# Substitutions in a nanobody directed at a BrnT family toxin

The target is a bacterial BrnT family toxin: MDDGSFQWDGDKAARNVAVHGITFETARSVFRDPFALEWTDTREAYGEERYVILGMVENRLLYVVYTLRGEAIRIISARGAEPQERRRYHDDNA

The starting nanobody, numbered sequentially like the target, is: QVQLVESGGALVQPGGSLRLSCAASGFSVRVFAISWYRQAPGKEREWVAAIRSITGFTSYEDSVKGRFTISRDDARNTVYLQMNSLKPEDTAVYYCARRELGEGGSYVYWGQGTQVTVSS

Computed backbone of the complex, before any changes:
């Protein structure tokens, strides 16, 4: 899928639903959370920069991994936040 | 080393305008959201506005909507807060910030702040 702002691999999107129950279409809304936590994913050398955003979509906190392709966000994976991540997101916002 | 430096604070009259700058280093303002916060004397720090440059998303606290505009200059790695129709209640130290998940919990990178005073 590629609409100029977001893109993703269809097979990865389908696997993400099968494993995590979250569509990449839902995950793209995470970028509308002004209070999201964000960082560079340094756990592996991926050959490209990967980023994580932890943010609220409706009433769910999502952990979304992405990269940048020019002007577009390429979503790689999306899952629900773990309990520690939820506590940290809500921790005084500071 | 993530660093944020605010500038542009000044004394202005009610109804006046001011543009604040937040110069970032150690990360790209294109990628990570930057927020403006403010803290008036004797009050808690409050969120004012945010921009996520890669999506073009902006958001504002209700009390500043229509008066403040957040923008960026990717080439200078800088975010701006244009403040119009300033009121005495806008008097505060203004901070830019980037929010991140650290090992021990949430962590916020803060600038040193820039003073805005709206007074006759």
């Amino acid at each position: 899928m590629d609409d100029g702002s977001f893109q993703w691999d269809g097979d990865k999107a389908a696997r993400n639903v099968a494993v995590h129950g979250i569509t990449f279409e839902t995950a793209r809304s995470v970028f509308r959370d002004p209070f999201a936590l964000e960082w560079t994913d340094t756990r592996e050398a991926y050959g490209e920069e990967r980023y994580v955003i932890l943010g609220m979509v409706e009433n769910r906190l999502l952990y979304v991994v992405y990269t940048l392709r020019g002007e577009a966000i390429r979503i790689i994976s999306a899952r629900g936040a773990e309990p520690q991540e939820r506590r940290r997101y809500h921790d005084d916002n500071a | 080393q993530v660093q944020l430096v605010e500038s542009g604070g000044a004394l202005v009259q009610p109804g006046g305008s001011l543009r604040l700058s937040c110069a970032a280093s150690g990360f790209s303002v294109r990628v990570f959201a930057i927020s403006w916060y403010r803290q008036a004397p004797g009050k808690e720090r409050e969120w004012v506005a945010a921009i996520r440059s890669i999506t073009g998303f902006t958001s504002y606290e209700d009390s500043v909507k229509g008066r403040f505009t957040i923008s960026r200059d990717d080439a200078r790695n800088t975010v701006y807060l244009q403040m119009n129709s300033l009121k005495p209640e806008d008097t505060a130290v203004y901070y830019c910030a980037r929010r991140e998940l650290g090992e021990g919990g949430s962590y916020v990178y803060w600038g040193q702040g820039t003073q805005v005073t709206v007074s006759s």

Every structure and every effect on binding described here is computed rather than measured.

## Arginine 52 to isoleucine and arginine 99 to tyrosine

The nanobody's Arg52, in CDR2, forms a salt bridge with target Glu38 and hydrogen bonds to the backbone of Phe31 and Asp33. Its Arg99, in CDR3, bonds to the backbone of target Phe35 and Tyr89. Replacing both is predicted to be severely damaging, and no reliable pose emerges. Lost polar contacts are a likely cause, though the substitutions cannot be judged separately.

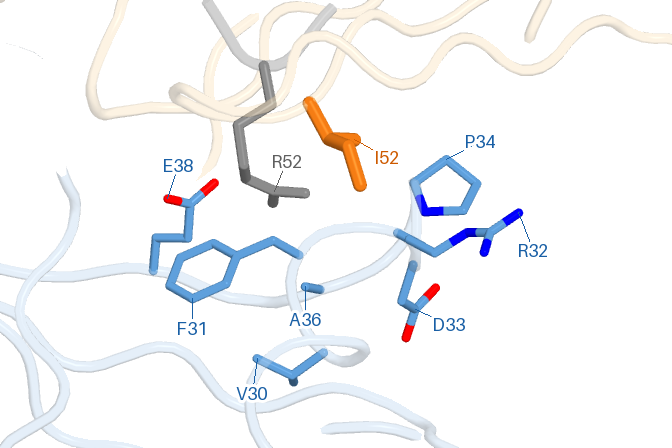
Arginine 52 (gray) to isoleucine (orange), with target residues including Phe31, Asp33 and Glu38 in blue. The close-ups each come from a single predicted structure, whose polar contacts are dashed; the discussion ignores those that don't recur across predictions.

## Phenylalanine 32 to asparagine

Phe32 of CDR1 lies against target Glu38, Trp39 and Tyr51. With asparagine, computed binding goes down sharply. The variant's placement is uncertain, but a small amide probably cannot replace a broad ring among aromatic neighbors.

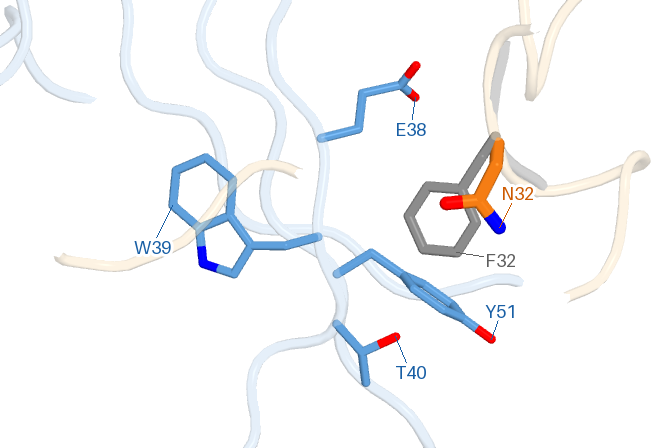
Phenylalanine 32 to asparagine, overlaid on the earlier pose beside target Glu38, Trp39 and Tyr51.

## Serine 106 to tryptophan

Ser106 of CDR3 touches target Leu37 and hydrogen bonds to the backbone of Arg88. Tryptophan is expected to hurt. Its contacts cannot be assigned, though the indole may be too bulky for a site where a small hydroxyl approaches the backbone.

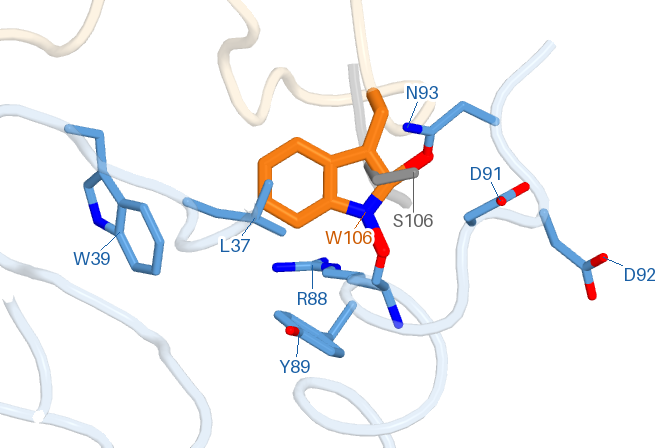
Serine 106 to tryptophan, with target Leu37, Trp39 and Arg88.

## Isoleucine 54 to glutamine

Ile54 of CDR2 rests on target Leu68 and Ile73. The glutamine variant is inferior by the score and has no dependable pose. A polar amide presumably suits this aliphatic patch less well than a hydrocarbon does.

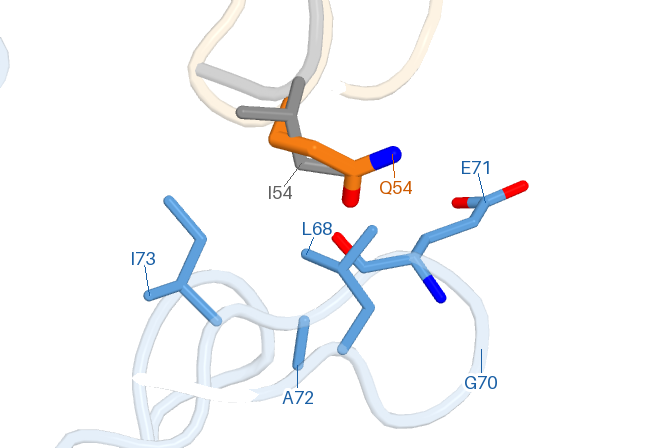
Isoleucine 54 to glutamine, near target Leu68 and Ile73.

## Arginine 30 to proline and valine 31 to isoleucine

In CDR1, Arg30 hydrogen bonds to the backbone of target Gly70, while Val31 meets target Tyr51. The pair of substitutions is predicted to be strongly deleterious, and the complex is poorly defined. Proline cannot donate that hydrogen bond and may distort the loop, but this variant does not isolate its effect.

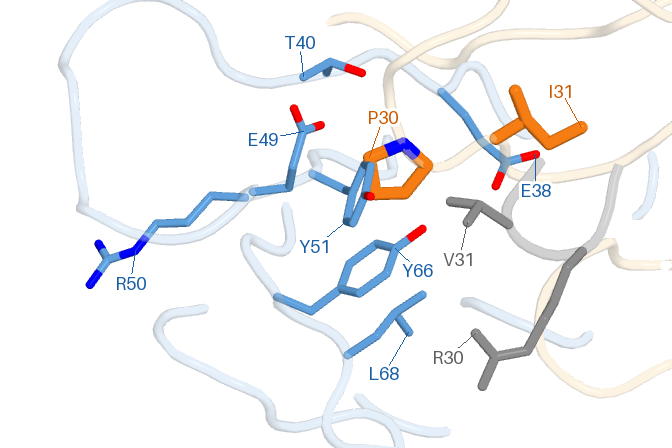
Arginine 30 to proline and valine 31 to isoleucine, overlaid on the earlier pose with target Tyr51, Tyr66 and Leu68.

## Valine 31 to methionine

Here only the nanobody's Val31, the neighbor of target Tyr51, changes. Computed binding goes down steeply. No trustworthy pose shows why, but long, flexible methionine may fit badly where a compact, branched side chain sat.

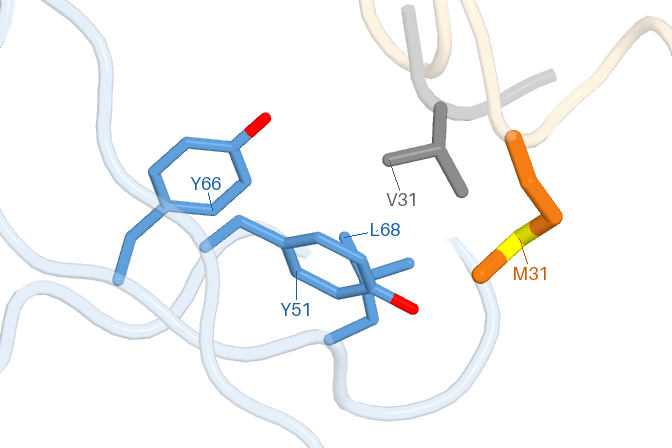
Valine 31 to methionine, with target Tyr51, Tyr66 and Leu68.

## Arginine 30 to serine

The nanobody's Arg30 reaches the target backbone at Gly70. Serine is predicted to be damaging, so the starting design remains the running best. The new geometry is uncertain, although serine is plausibly too short to reach that loop.

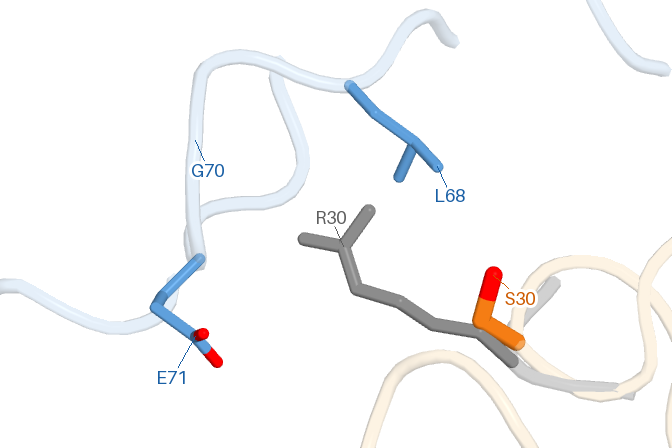
Arginine 30 to serine, overlaid on the earlier pose near target Leu68, Gly70 and Glu71.

## Threonine 55 to valine and leucine 101 to alanine

Thr55 of CDR2 contacts target Phe31, and Leu101 of CDR3 contacts target Leu37, Trp39 and Arg88. Together the substitutions are predicted to be advantageous, and both enter the running best.

Val55 now lies against target Phe6, Ala101 keeps target Leu37 and Trp39, and the nanobody's Arg52 gains contact with target Ile53. Exchanging a hydroxyl for a methyl may suit the aromatic surroundings of position 55, while alanine may ease crowding in CDR3. Either could account for the gain.

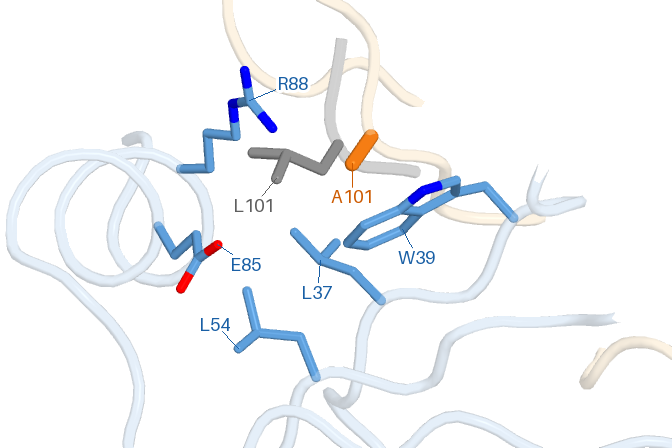
Leucine 101 to alanine, with target Leu37, Trp39 and Arg88.

## Glutamate 100 to lysine

Glu100 of CDR3 only grazes target Leu37 and Glu38. With lysine, computed binding goes up, and this variant becomes the running best. Lys100 leans on target Trp39, so the benefit may come from laying its methylene chain against the ring. The contacts do not establish a role for its charge.

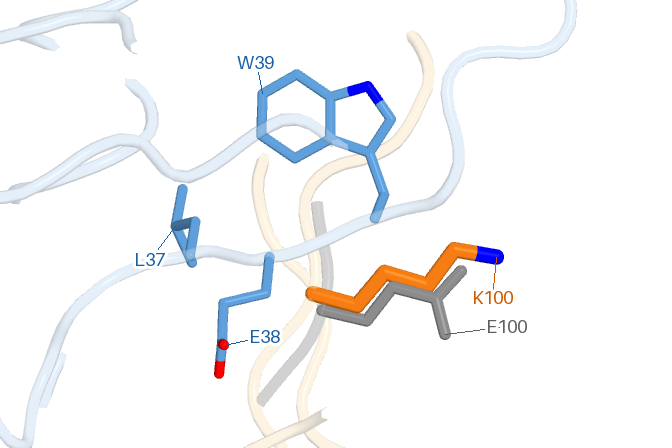
Glutamate 100 to lysine, beside target Leu37, Glu38 and Trp39.

## Arginine 99 to methionine and alanine 101 to leucine

In the running best, Arg99 hydrogen bonds to the backbone of target Phe35, Arg88 and Tyr89, and Ala101 touches target Leu37 and Trp39. This variant is expected to hurt binding greatly and cannot be placed with confidence. Leucine was compatible with the starting interface, so suspicion falls mainly on methionine, which lacks arginine's side-chain donors. That remains an inference from a paired change.

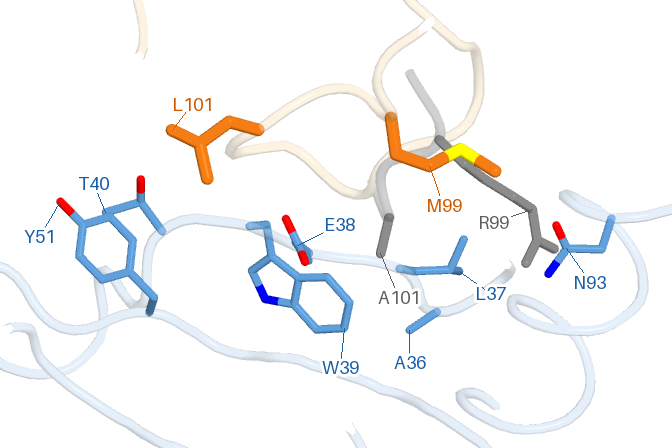
Arginine 99 to methionine and alanine 101 to leucine, near target Leu37, Glu38 and Trp39.

## Lysine 100 to aspartate and glycine 105 to lysine

In CDR3, Lys100 rests on target Trp39, while Gly105 hardly reaches target Arg88. The double substitution is predicted to be beneficial and is carried forward as the running best.

Asp100 only brushes target Leu37, Glu38 and Trp39, and Lys105 stays marginal to Arg88. The nanobody's Arg99, however, gains a backbone-to-backbone hydrogen bond with target Glu38. The loop may settle better against that strand, but the new side chains' own contacts do not explain the gain.

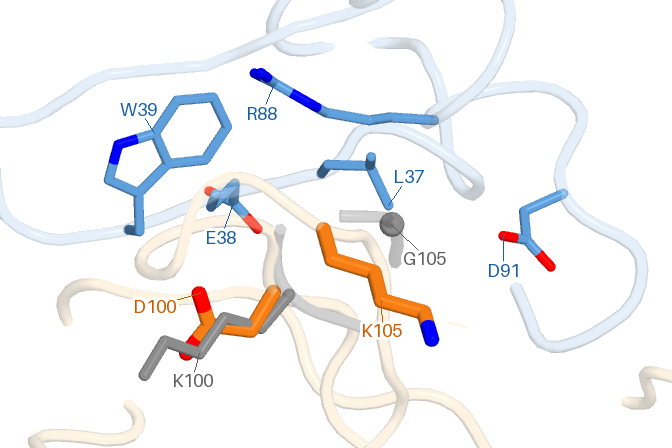
Lysine 100 to aspartate and glycine 105 to lysine, with target Glu38, Trp39 and Arg88.

## Arginine 52 to isoleucine and isoleucine 54 to tyrosine

The nanobody's Arg52 ties together target Glu38 and the backbone of Phe31 and Asp33, while its Ile54 covers target Leu68 and Ile73. The variant is inferior to the running best by the score.

Ile52 touches target Phe31, Arg32 and Pro34 without polar bonds. Tyr54 spreads from target Leu68 to Ile73 and hydrogen bonds to the backbone of Gly70. Its wider footprint apparently fails to repay the loss of the arginine.

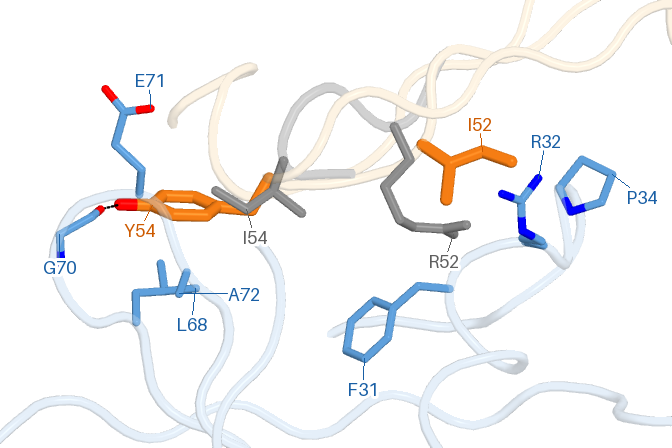
Arginine 52 to isoleucine and isoleucine 54 to tyrosine, with target Phe31, Pro34, Leu68 and Gly70.

## Arginine 30 to aspartate and arginine 52 to histidine

In the running best, Arg30 and Arg52 form salt bridges with target Glu71 and Glu38, respectively, alongside their bonds to the target backbone. Replacing both is predicted to be highly deleterious and leaves no credible pose. Aspartate may repel Glu71, and histidine, shorter and mostly neutral, is probably a poor partner for Glu38.

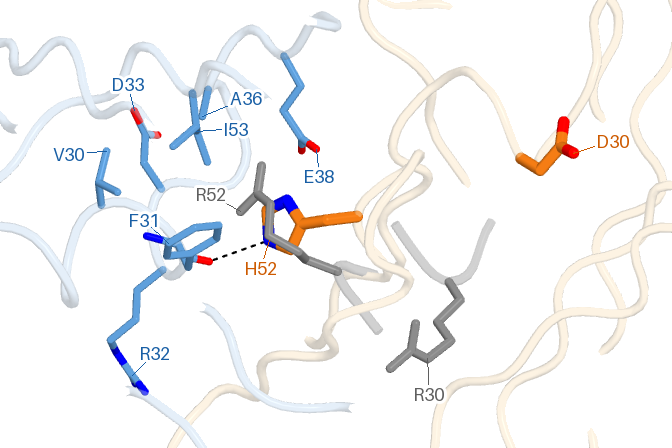
Arginine 30 to aspartate and arginine 52 to histidine, with target Phe31, Asp33 and Glu38.

## Arginine 52 to phenylalanine

Besides making its polar bonds, the nanobody's Arg52 lies against target Phe31 and Ile53. With phenylalanine as the sole change, computed binding goes down by a large margin.

The ring meets target Arg32, Asp33 and Pro34. Framework Trp47 loses target Pro34 and Phe35, and Ala50 of CDR2 also loses Pro34. Although the nanobody's Phe57 and Ala101 gain contacts, the rigid ring seems both to forfeit the polar network and to disturb neighboring packing.

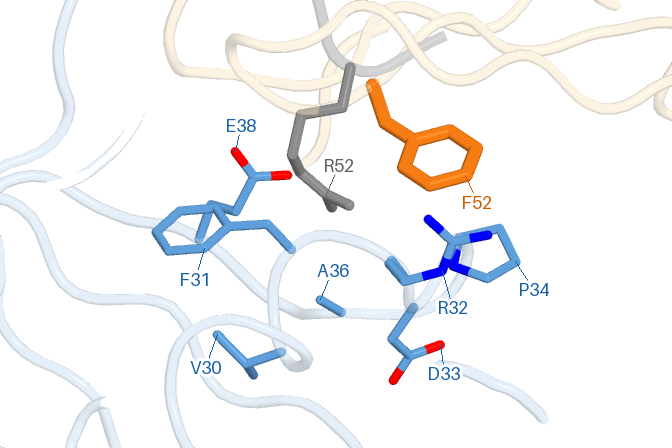
Arginine 52 to phenylalanine, near target Arg32, Asp33, Pro34 and Glu38.

## Valine 31 to isoleucine

Val31 of the running best sits against target Tyr51 and Leu68. Isoleucine is predicted to be neutral, and valine is retained. Ile31 keeps the same partners, suggesting that the site accepts an extra carbon if the branched shape is preserved. This also points toward proline as the liability in the earlier CDR1 pair, although the background differs.

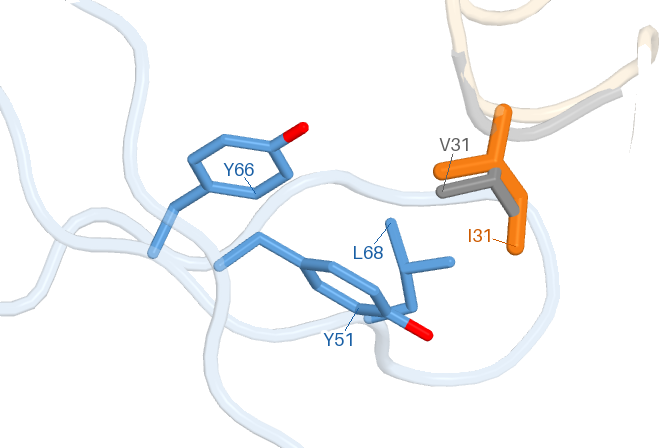
Valine 31 to isoleucine, with target Tyr51, Tyr66 and Leu68.

## Arginine 52 to valine

A short hydrocarbon replaces the nanobody arginine that links target Phe31, Asp33 and Glu38. The substitution is expected to hurt and is not kept. Val52 retains only packing against target Phe31, and despite a few new contacts nearby, the nanobody's Phe57 and Ser59 lose target Pro34. Valine may cost less than phenylalanine because it sacrifices the same polar bonds without inserting a bulky ring.

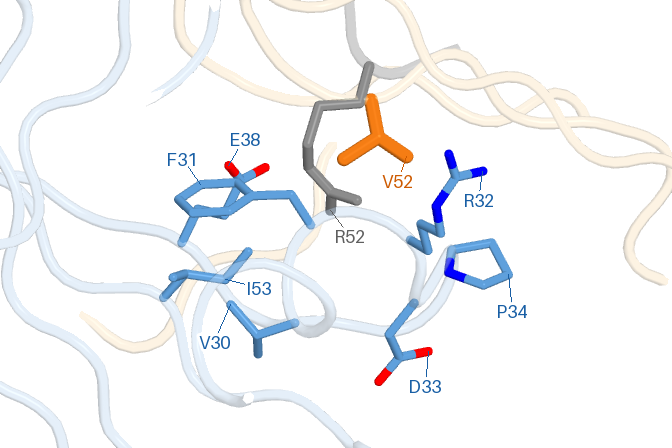
Arginine 52 to valine, with target Phe31, Asp33, Glu38 and Ile53.

## The final design and what the target favors

The best design overall carries threonine 55 to valine, glutamate 100 to aspartate, leucine 101 to alanine and glycine 105 to lysine. It is far superior to the start by the score, and its interface is predicted with confidence.

Its sequence is: QVQLVESGGALVQPGGSLRLSCAASGFSVRVFAISWYRQAPGKEREWVAAIRSIVGFTSYEDSVKGRFTISRDDARNTVYLQMNSLKPEDTAVYYCARRDAGEGKSYVYWGQGTQVTVSS

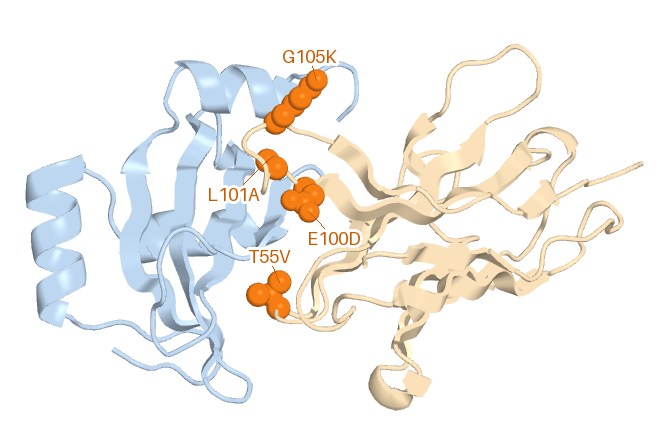
The final complex, with the target in pale blue, the nanobody in pale orange and the side chains that differ from the start as orange spheres.

The predictions favor arginines at nanobody positions 30, 52 and 99, where long side chains donate hydrogen bonds to the target backbone and the first two pair with target Glu71 and Glu38. The evidence is firmest at 52 and least direct at 99, which changes only in pairs. Around these anchors, the favored nanobody has an aromatic ring at 32, a compact branched residue at 31, an aliphatic side chain at 54 and a small hydrogen bond donor at 106.

Valine 55 with alanine 101, and aspartate 100 with lysine 105, are favored as pairs, with no simple charge rule at 100. The predictions argue against removing the anchoring arginines, putting polar amides at 32 or 54, and introducing methionine at 31 or tryptophan at 106.